Q: How does a nanobody grip a helical surface where a small patch of valine and leucine lies among lysines, arginines and glutamates? It has to cover the nonpolar part while accommodating charges of both signs. The target is a bacterial restriction-modification system control element.

Target sequence: MGTHSPLIGYLNTSIFTSVKKNKILVQIGENIRVARLKQNLSQEQLSFKAGLDRSYVGGVERGERNIAAVNLIKIAEALNIKPALLLNDVSSHKEK

Starting nanobody, with both chains numbered sequentially: EVQLVESGGGLVQAGGSLRLSCVASGIDVEEHYMAWYRQPPGNERDWVATIGEDNIYYADSVKGRFTVSRDNAKNTLYLQMNSLEPEDTATYYCWDDDSDIWGQGTLVTVSS

Predicted starting complex, target first:
């Protein structure tokens, strides 16, 4: 039912980055995804609300990109939540 | 084309258990971020759970009672629902976040 993205067909799908996934980035990405899913938003809808590129948001949610702090704030604002919630459980140091 | 087919809903007494299935075609459930949602009668759709890369995330209202799992050989996502309460009455939907495709839903009715 959603809008499909015909522009993806023009991208070279063989291009990918061999990036070692960082546990912190994976956790940030999953925090963003869970917050987005709670609001019934697609990745495309979140990207539009945050003023960010869809492929960037997708990479962040998969833990493939080291999100810039300003972009983390933009995402939190688009989700209408405190940015700190997107950093839950991200430290390798165990917190309570 | 992506299709998700939920099953396993029905009438159950409070305190009971039910296992929902979501059989997928057109995608591999192992490779996709998938979720369960529910829509109580007359209410908005609520997120229930999401299976992530290393973790499974649950709404607070279902933590400790519901468990999500996958069977990759059957290309199926499961929702095990235990200690059911009347407030769990809803149509339950499987959703693939990566393709933005919903299943048809399966009705769960929990009687007191």
């Amino acid at each position: 039912m959603g809008t499909h993205s015909p522009l993806i067909g023009y991208l070279n799908t063989s291009i990918f980055t061999s990036v070692k996934k960082n546990k912190i980035l994976v956790q940030i990405g999953e925090n963003i995804r869970v917050a987005r899913l709670k609001q019934n938003l697609s990745q495309e809808q979140l990207s539009f609300k945050a003023g960010l590129d869809r492929s960037y948001v997708g990479g962040v949610e998969r833990g493939e990109r080291n999100i810039a702090a300003v972009n983390l704030i933009k995402i939190a604002e688009a989700l209408n939540i405190k940015p700190a919630l997107l950093l839950n459980d991200v430290s390798s140091h165990k917190e309570k | 084309e992506v299709q998700l087919v939920e099953s396993g809903g029905g009438l159950v007494q409070a305190g009971g258990s039910l296992r929902l299935s979501c059989v997928a075609s057109g995608i591999d459930v192992e490779e996709h971020y998938m979720a369960w949602y529910r829509q109580p009668p007359g209410n908005e759709r609520d997120w229930v759970a999401t299976i992530g890369e290393d973790n499974i995330y649950y709404a607070d209202s279902v933590k400790g009672r519901f468990t999500v799992s996958r069977d990759n050989a059957k290309n199926t996502l499961y929702l095990q629902m235990n200690s059911l309460e009347p407030e769990d009455t809803a149509t339950y939907y499987c959703w693939d976040d990566d393709s933005d495709i919903w299943g048809q839903g399966t009705l769960v009715t929990v009687s007191s």

A: Comparing each edit with the best design so far suggests what the site prefers. All structures and binding outcomes here are predictions from modelled interfaces, not measurements.

Q: The first round is Y33D, in CDR1. The tyrosine hydrogen-bonds to target E30 and rests against E30 and R33. What happens?

A: Predicted affinity is lower. No reliable pose emerges, but aspartate probably sacrifices the ring's packing and puts a negative charge near target E30.

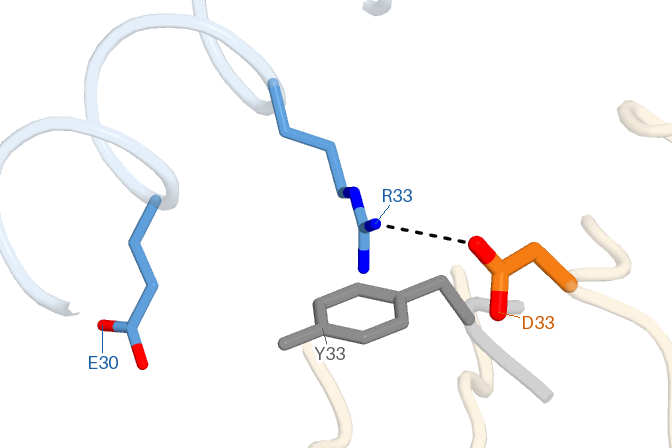
Y33D is shown with the old side chain in gray, the new one in orange, and target E30 and R33 in blue. These views use one predicted model apiece and draw its polar contacts as dashes; the description keeps to bonds found in a majority of the models.

Q: In CDR2, E53 forms a salt bridge with target K21 and a backbone hydrogen bond with target E30, whose like charge is close by. What does E53K do?

A: It gives a far poorer predicted binder, with no dependable placement. Lysine might suit target E30, but facing K21 with another positive charge plausibly costs more.

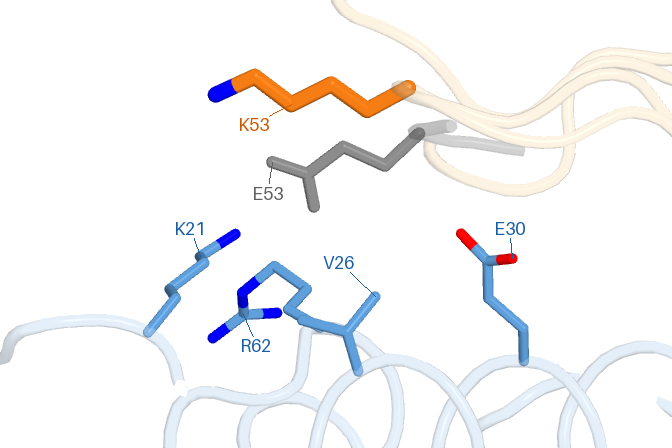
E53K is laid onto the earlier pose, beside target K21, V26, E30 and R62.

Q: And D98W, in CDR3, where the aspartate forms a salt bridge with target R33?

A: The modelled interface deteriorates sharply. The new contacts are uncertain, so the lost charge, the bulky indole or both could be responsible.

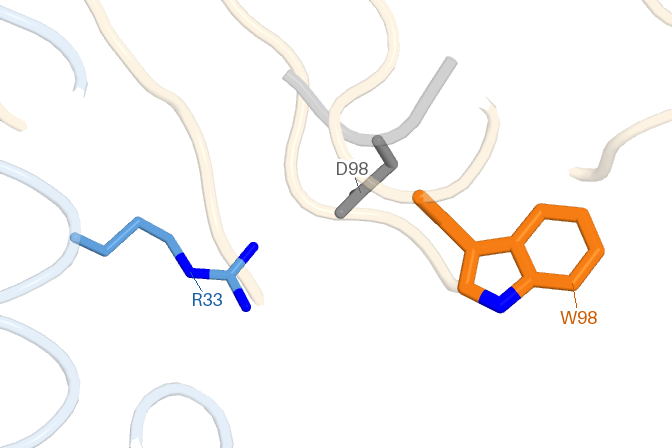
D98W is shown with target R33.

Q: Y57 in CDR2 hydrogen-bonds to target Q27 and E30 and lies against E30 and V34. How does Y57N fare?

A: It is expected to reduce affinity. Asparagine still bonds to target E30 and touches V34, but loses the bond to Q27 and the packing against E30, probably because it is shorter. The pose also shifts: binder Y33 meets target L37, binder N55 meets target E30, and binder E53 loses its backbone bond.

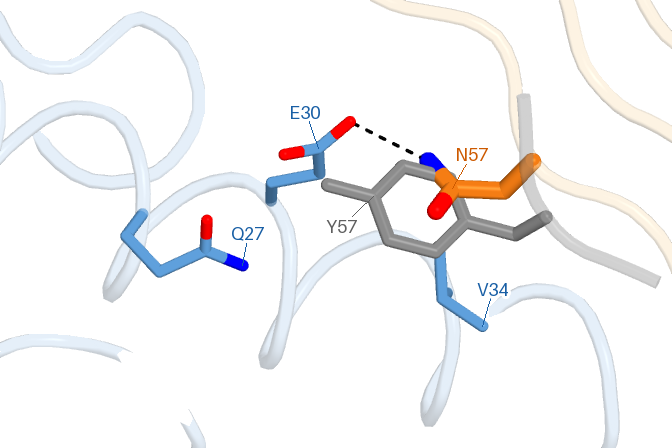
Y57N is shown with target Q27, E30 and V34.

Q: What about E53L, which makes the partner of target K21 neutral?

A: Predicted affinity is much lower, and the pose is unresolved. Both leucine and lysine remove the repulsion with target E30, so the salt bridge they give up appears to matter more.

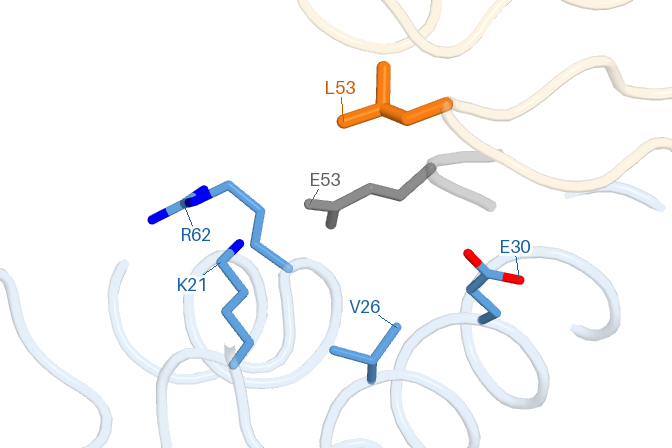
E53L appears beside target K21, V26, E30 and R62.

Q: A35 in CDR1 only grazes target L37. What comes of A35Y?

A: This is a much poorer predicted binder. There is no trustworthy pose to inspect, but a tyrosine may not fit where the neighbouring binder residues already surround target L37.

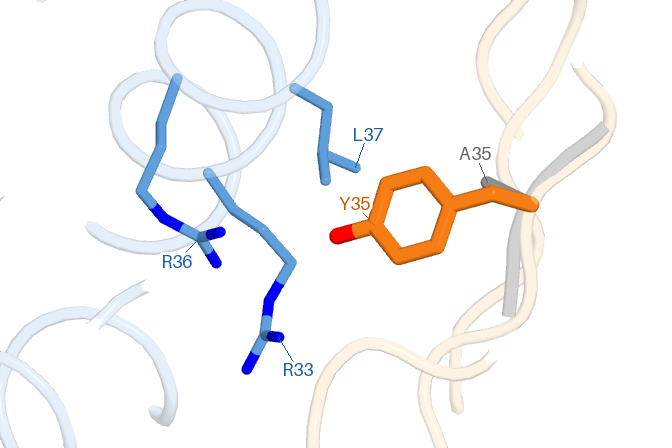
A35Y is laid onto the earlier pose, with target R33, R36 and L37.

Q: D97 in CDR3 forms salt bridges with target R33 and R36, touches L37 and sits near the like charge of E61. What does D97G change?

A: It is expected to reduce affinity greatly, and leaves the binding geometry uncertain. Glycine cannot pair with either arginine and may loosen the loop, which probably outweighs any relief from target E61.

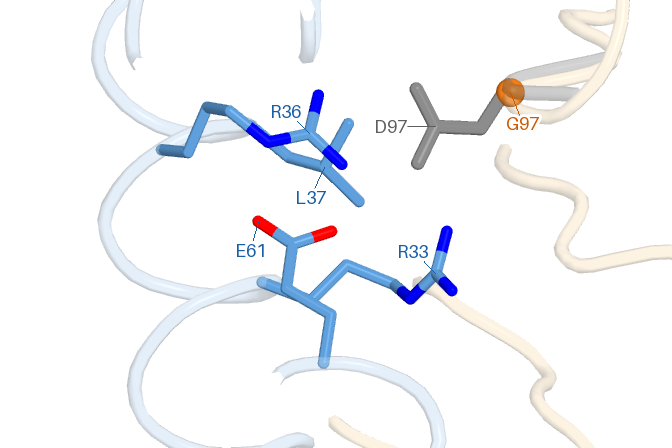
D97G is laid onto the earlier pose, with target R33, R36, L37 and E61.

Q: S99, also in CDR3, has no consistent contact with the target. What about S99N?

A: The modelled interface improves, and S99N is carried forward into the best design so far. Asparagine makes no lasting contact either, so the contacts do not explain the gain.

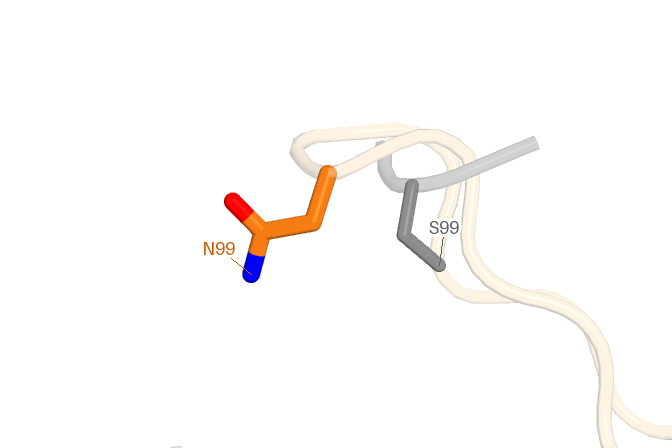
S99N is shown with no target residue near enough to draw.

Q: What does Y33P do to that design, replacing the ring that bonds to target E30 and lies against E30 and R33?

A: Predicted affinity is far lower. Proline touches target R33 but leaves E30, and binder T50 loses contact with target L37. Like aspartate, it seems unable to supply tyrosine's combination of reach, ring and hydroxyl.

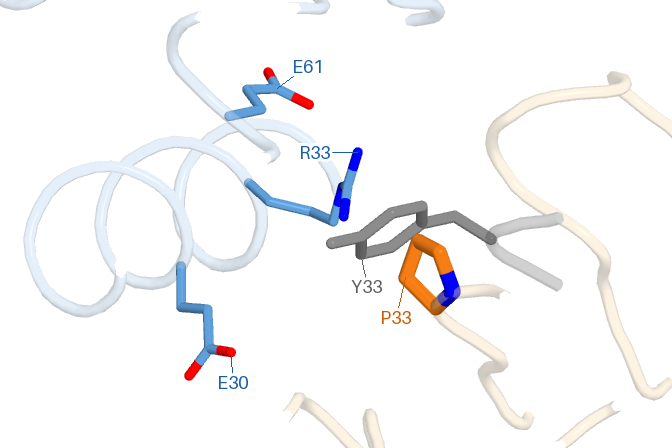
Y33P is shown with target E30, R33 and E61.

Q: V29 in CDR1 makes no regular contact with the target. How does V29I compare?

A: It is a better predicted binder, so V29I joins S99N. Isoleucine has no regular contact either, but binder Y37 now touches target N40, and binder N55 packs and hydrogen-bonds with target E30. Meanwhile, binder W47 leaves target V34, and backbone bonds from binder R45 to target N40 and binder E53 to target E30 disappear. The larger side chain may adjust the loop from within, though this mixed exchange offers no clear cause.

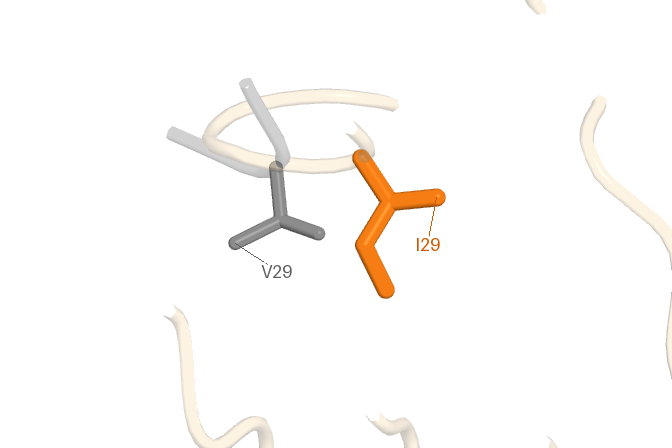
V29I is shown with no target residue within drawing range.

Q: D54 in CDR2 also lacks a steady partner on the target. What follows from D54L?

A: The edit is expected to enhance affinity, and it is kept with S99N and V29I. Leucine settles against target V26 and Q27 and makes a backbone hydrogen bond with E30. The pose shifts, restoring binder Y33's bond to target E30, R45's to target N40 and W47's contact with target V34, while the recent Y37 and N55 contacts go. Covering nonpolar surface and removing an acid near target E30 could both help.

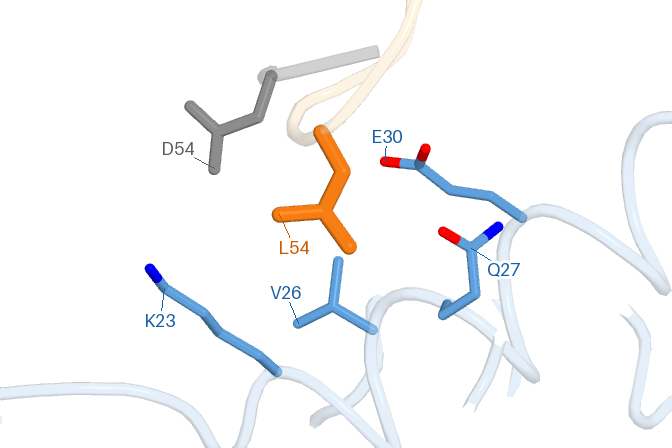
D54L is shown with the old binder laid onto the new pose, beside target K23, V26, Q27 and E30.

Q: Y57F removes just the hydroxyl that bonds to target Q27 and E30. What is the result?

A: The modelled interface deteriorates. The ring still lies against target E30 and V34, but both hydrogen bonds are gone, and a new one from binder N55 to target E30 apparently does not compensate. Together with Y57N, this suggests that the site favors a hydroxyl held far enough out to reach target Q27.

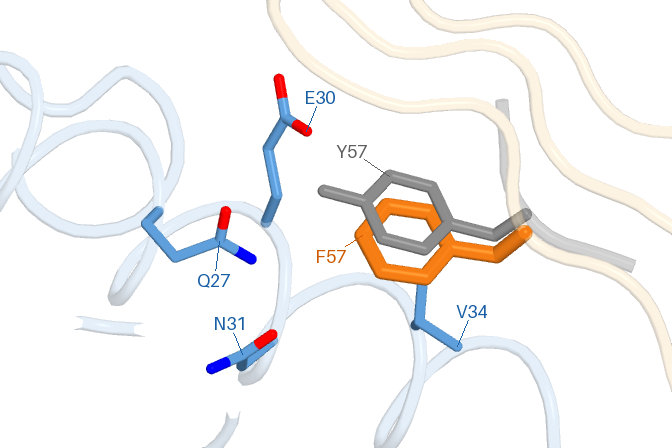
Y57F appears with target Q27, E30, N31 and V34.

Q: In the best design so far, D98 only brushes target R33 and R62. What happens with D98M?

A: Predicted affinity falls steeply. Methionine just skims target R54. Binder W95 gains contact with target L37, but binder Y33 loses its hold on target E30, and binder E53 its contact with target V26. The acid may help orient the binder among the arginines even without a close salt bridge.

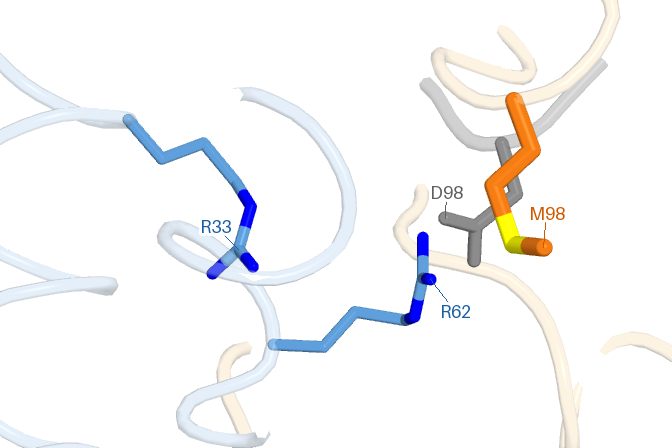
D98M is shown with target R33 and R62.

Q: And Y33P in this newer design, where the tyrosine again bonds to target E30 and rests on E30 and R33?

A: It is again a far poorer predicted binder. Proline keeps only target R33, while target L37 loses its contact with binder T50 and its backbone bond with binder Y37. Binder W95 reaches L37 and binder D98 pairs with target R33, but these seem a poor exchange for the tyrosine's contacts.

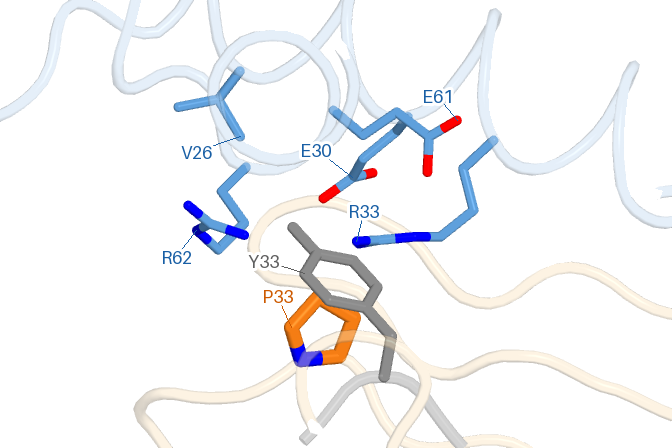
Y33P appears among target V26, E30, R33, E61 and R62.

Q: D100 in CDR3 forms a salt bridge with target R54. What does D100E do?

A: Predicted affinity is essentially unchanged, and D100 stays. Glutamate makes the same salt bridge, suggesting that either length of acid can reach the flexible arginine.

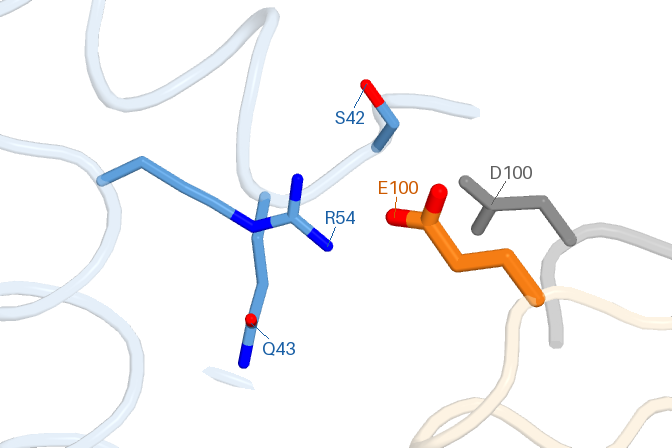
D100E is shown with target S42, Q43 and R54.

Q: What about D98K, reversing the charge that lightly touches target R33 and R62?

A: The modelled interface deteriorates badly. Lysine finds no stable partner, and binder Y33 loses its bond to target E30, although binder W95 gains contact with target L37. Aromatic, nonpolar and positive replacements all fare poorly here, which points to the lost negative charge, though aspartate's small size could also matter.

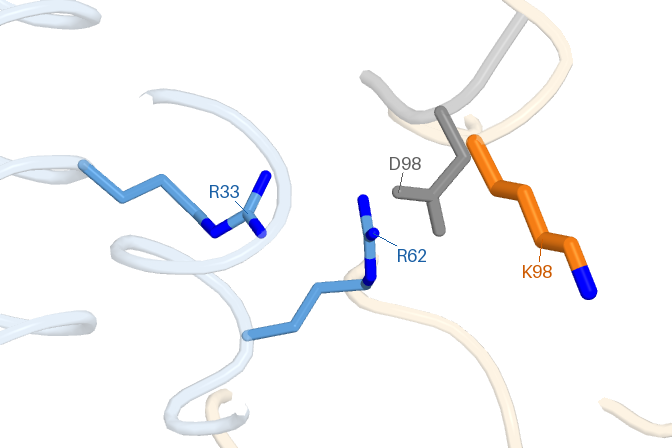
D98K is shown beside target R33 and R62.

Q: Which design comes out on top?

A: The one carrying V29I, D54L and S99N. It is a far better predicted binder than the start, and its interface is modelled with confidence.

Its sequence is: EVQLVESGGGLVQAGGSLRLSCVASGIDIEEHYMAWYRQPPGNERDWVATIGELNIYYADSVKGRFTVSRDNAKNTLYLQMNSLEPEDTATYYCWDDDNDIWGQGTLVTVSS

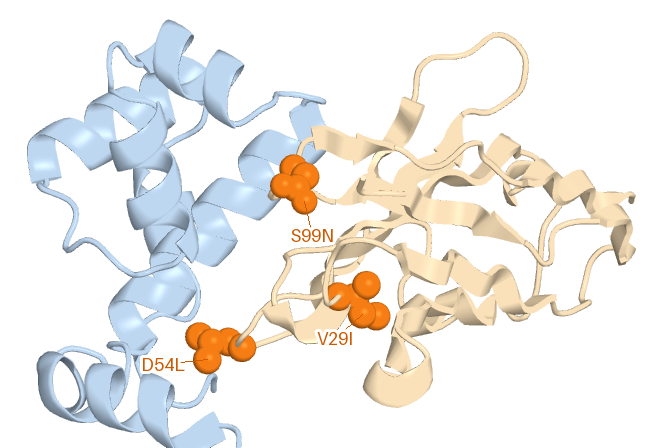
The whole final complex shows the target in pale blue and the binder in pale orange, with side chains that differ from the start as orange spheres.

Q: What does this target want from a binder?

A: The predictions favor acids facing its positive residues: binder E53 at target K21, D97 at target R33 and R36, D98 near target R33 and R62, and either aspartate or glutamate at position 100 for target R54. They favor tyrosines at binder positions 33 and 57, which both pack and hydrogen-bond around target E30, and leucine at 54 against target V26 and Q27.

Binder Y37, W47 and T50 cover the nonpolar patch around target L37, although no edit tests them. Binder I29 and N99 are preferred for reasons that remain unclear.

The changes the predictions disfavor are removing the acids at binder positions 53, 97 and 98, trimming either of the tyrosines at 33 and 57, and putting a bulky ring at 35.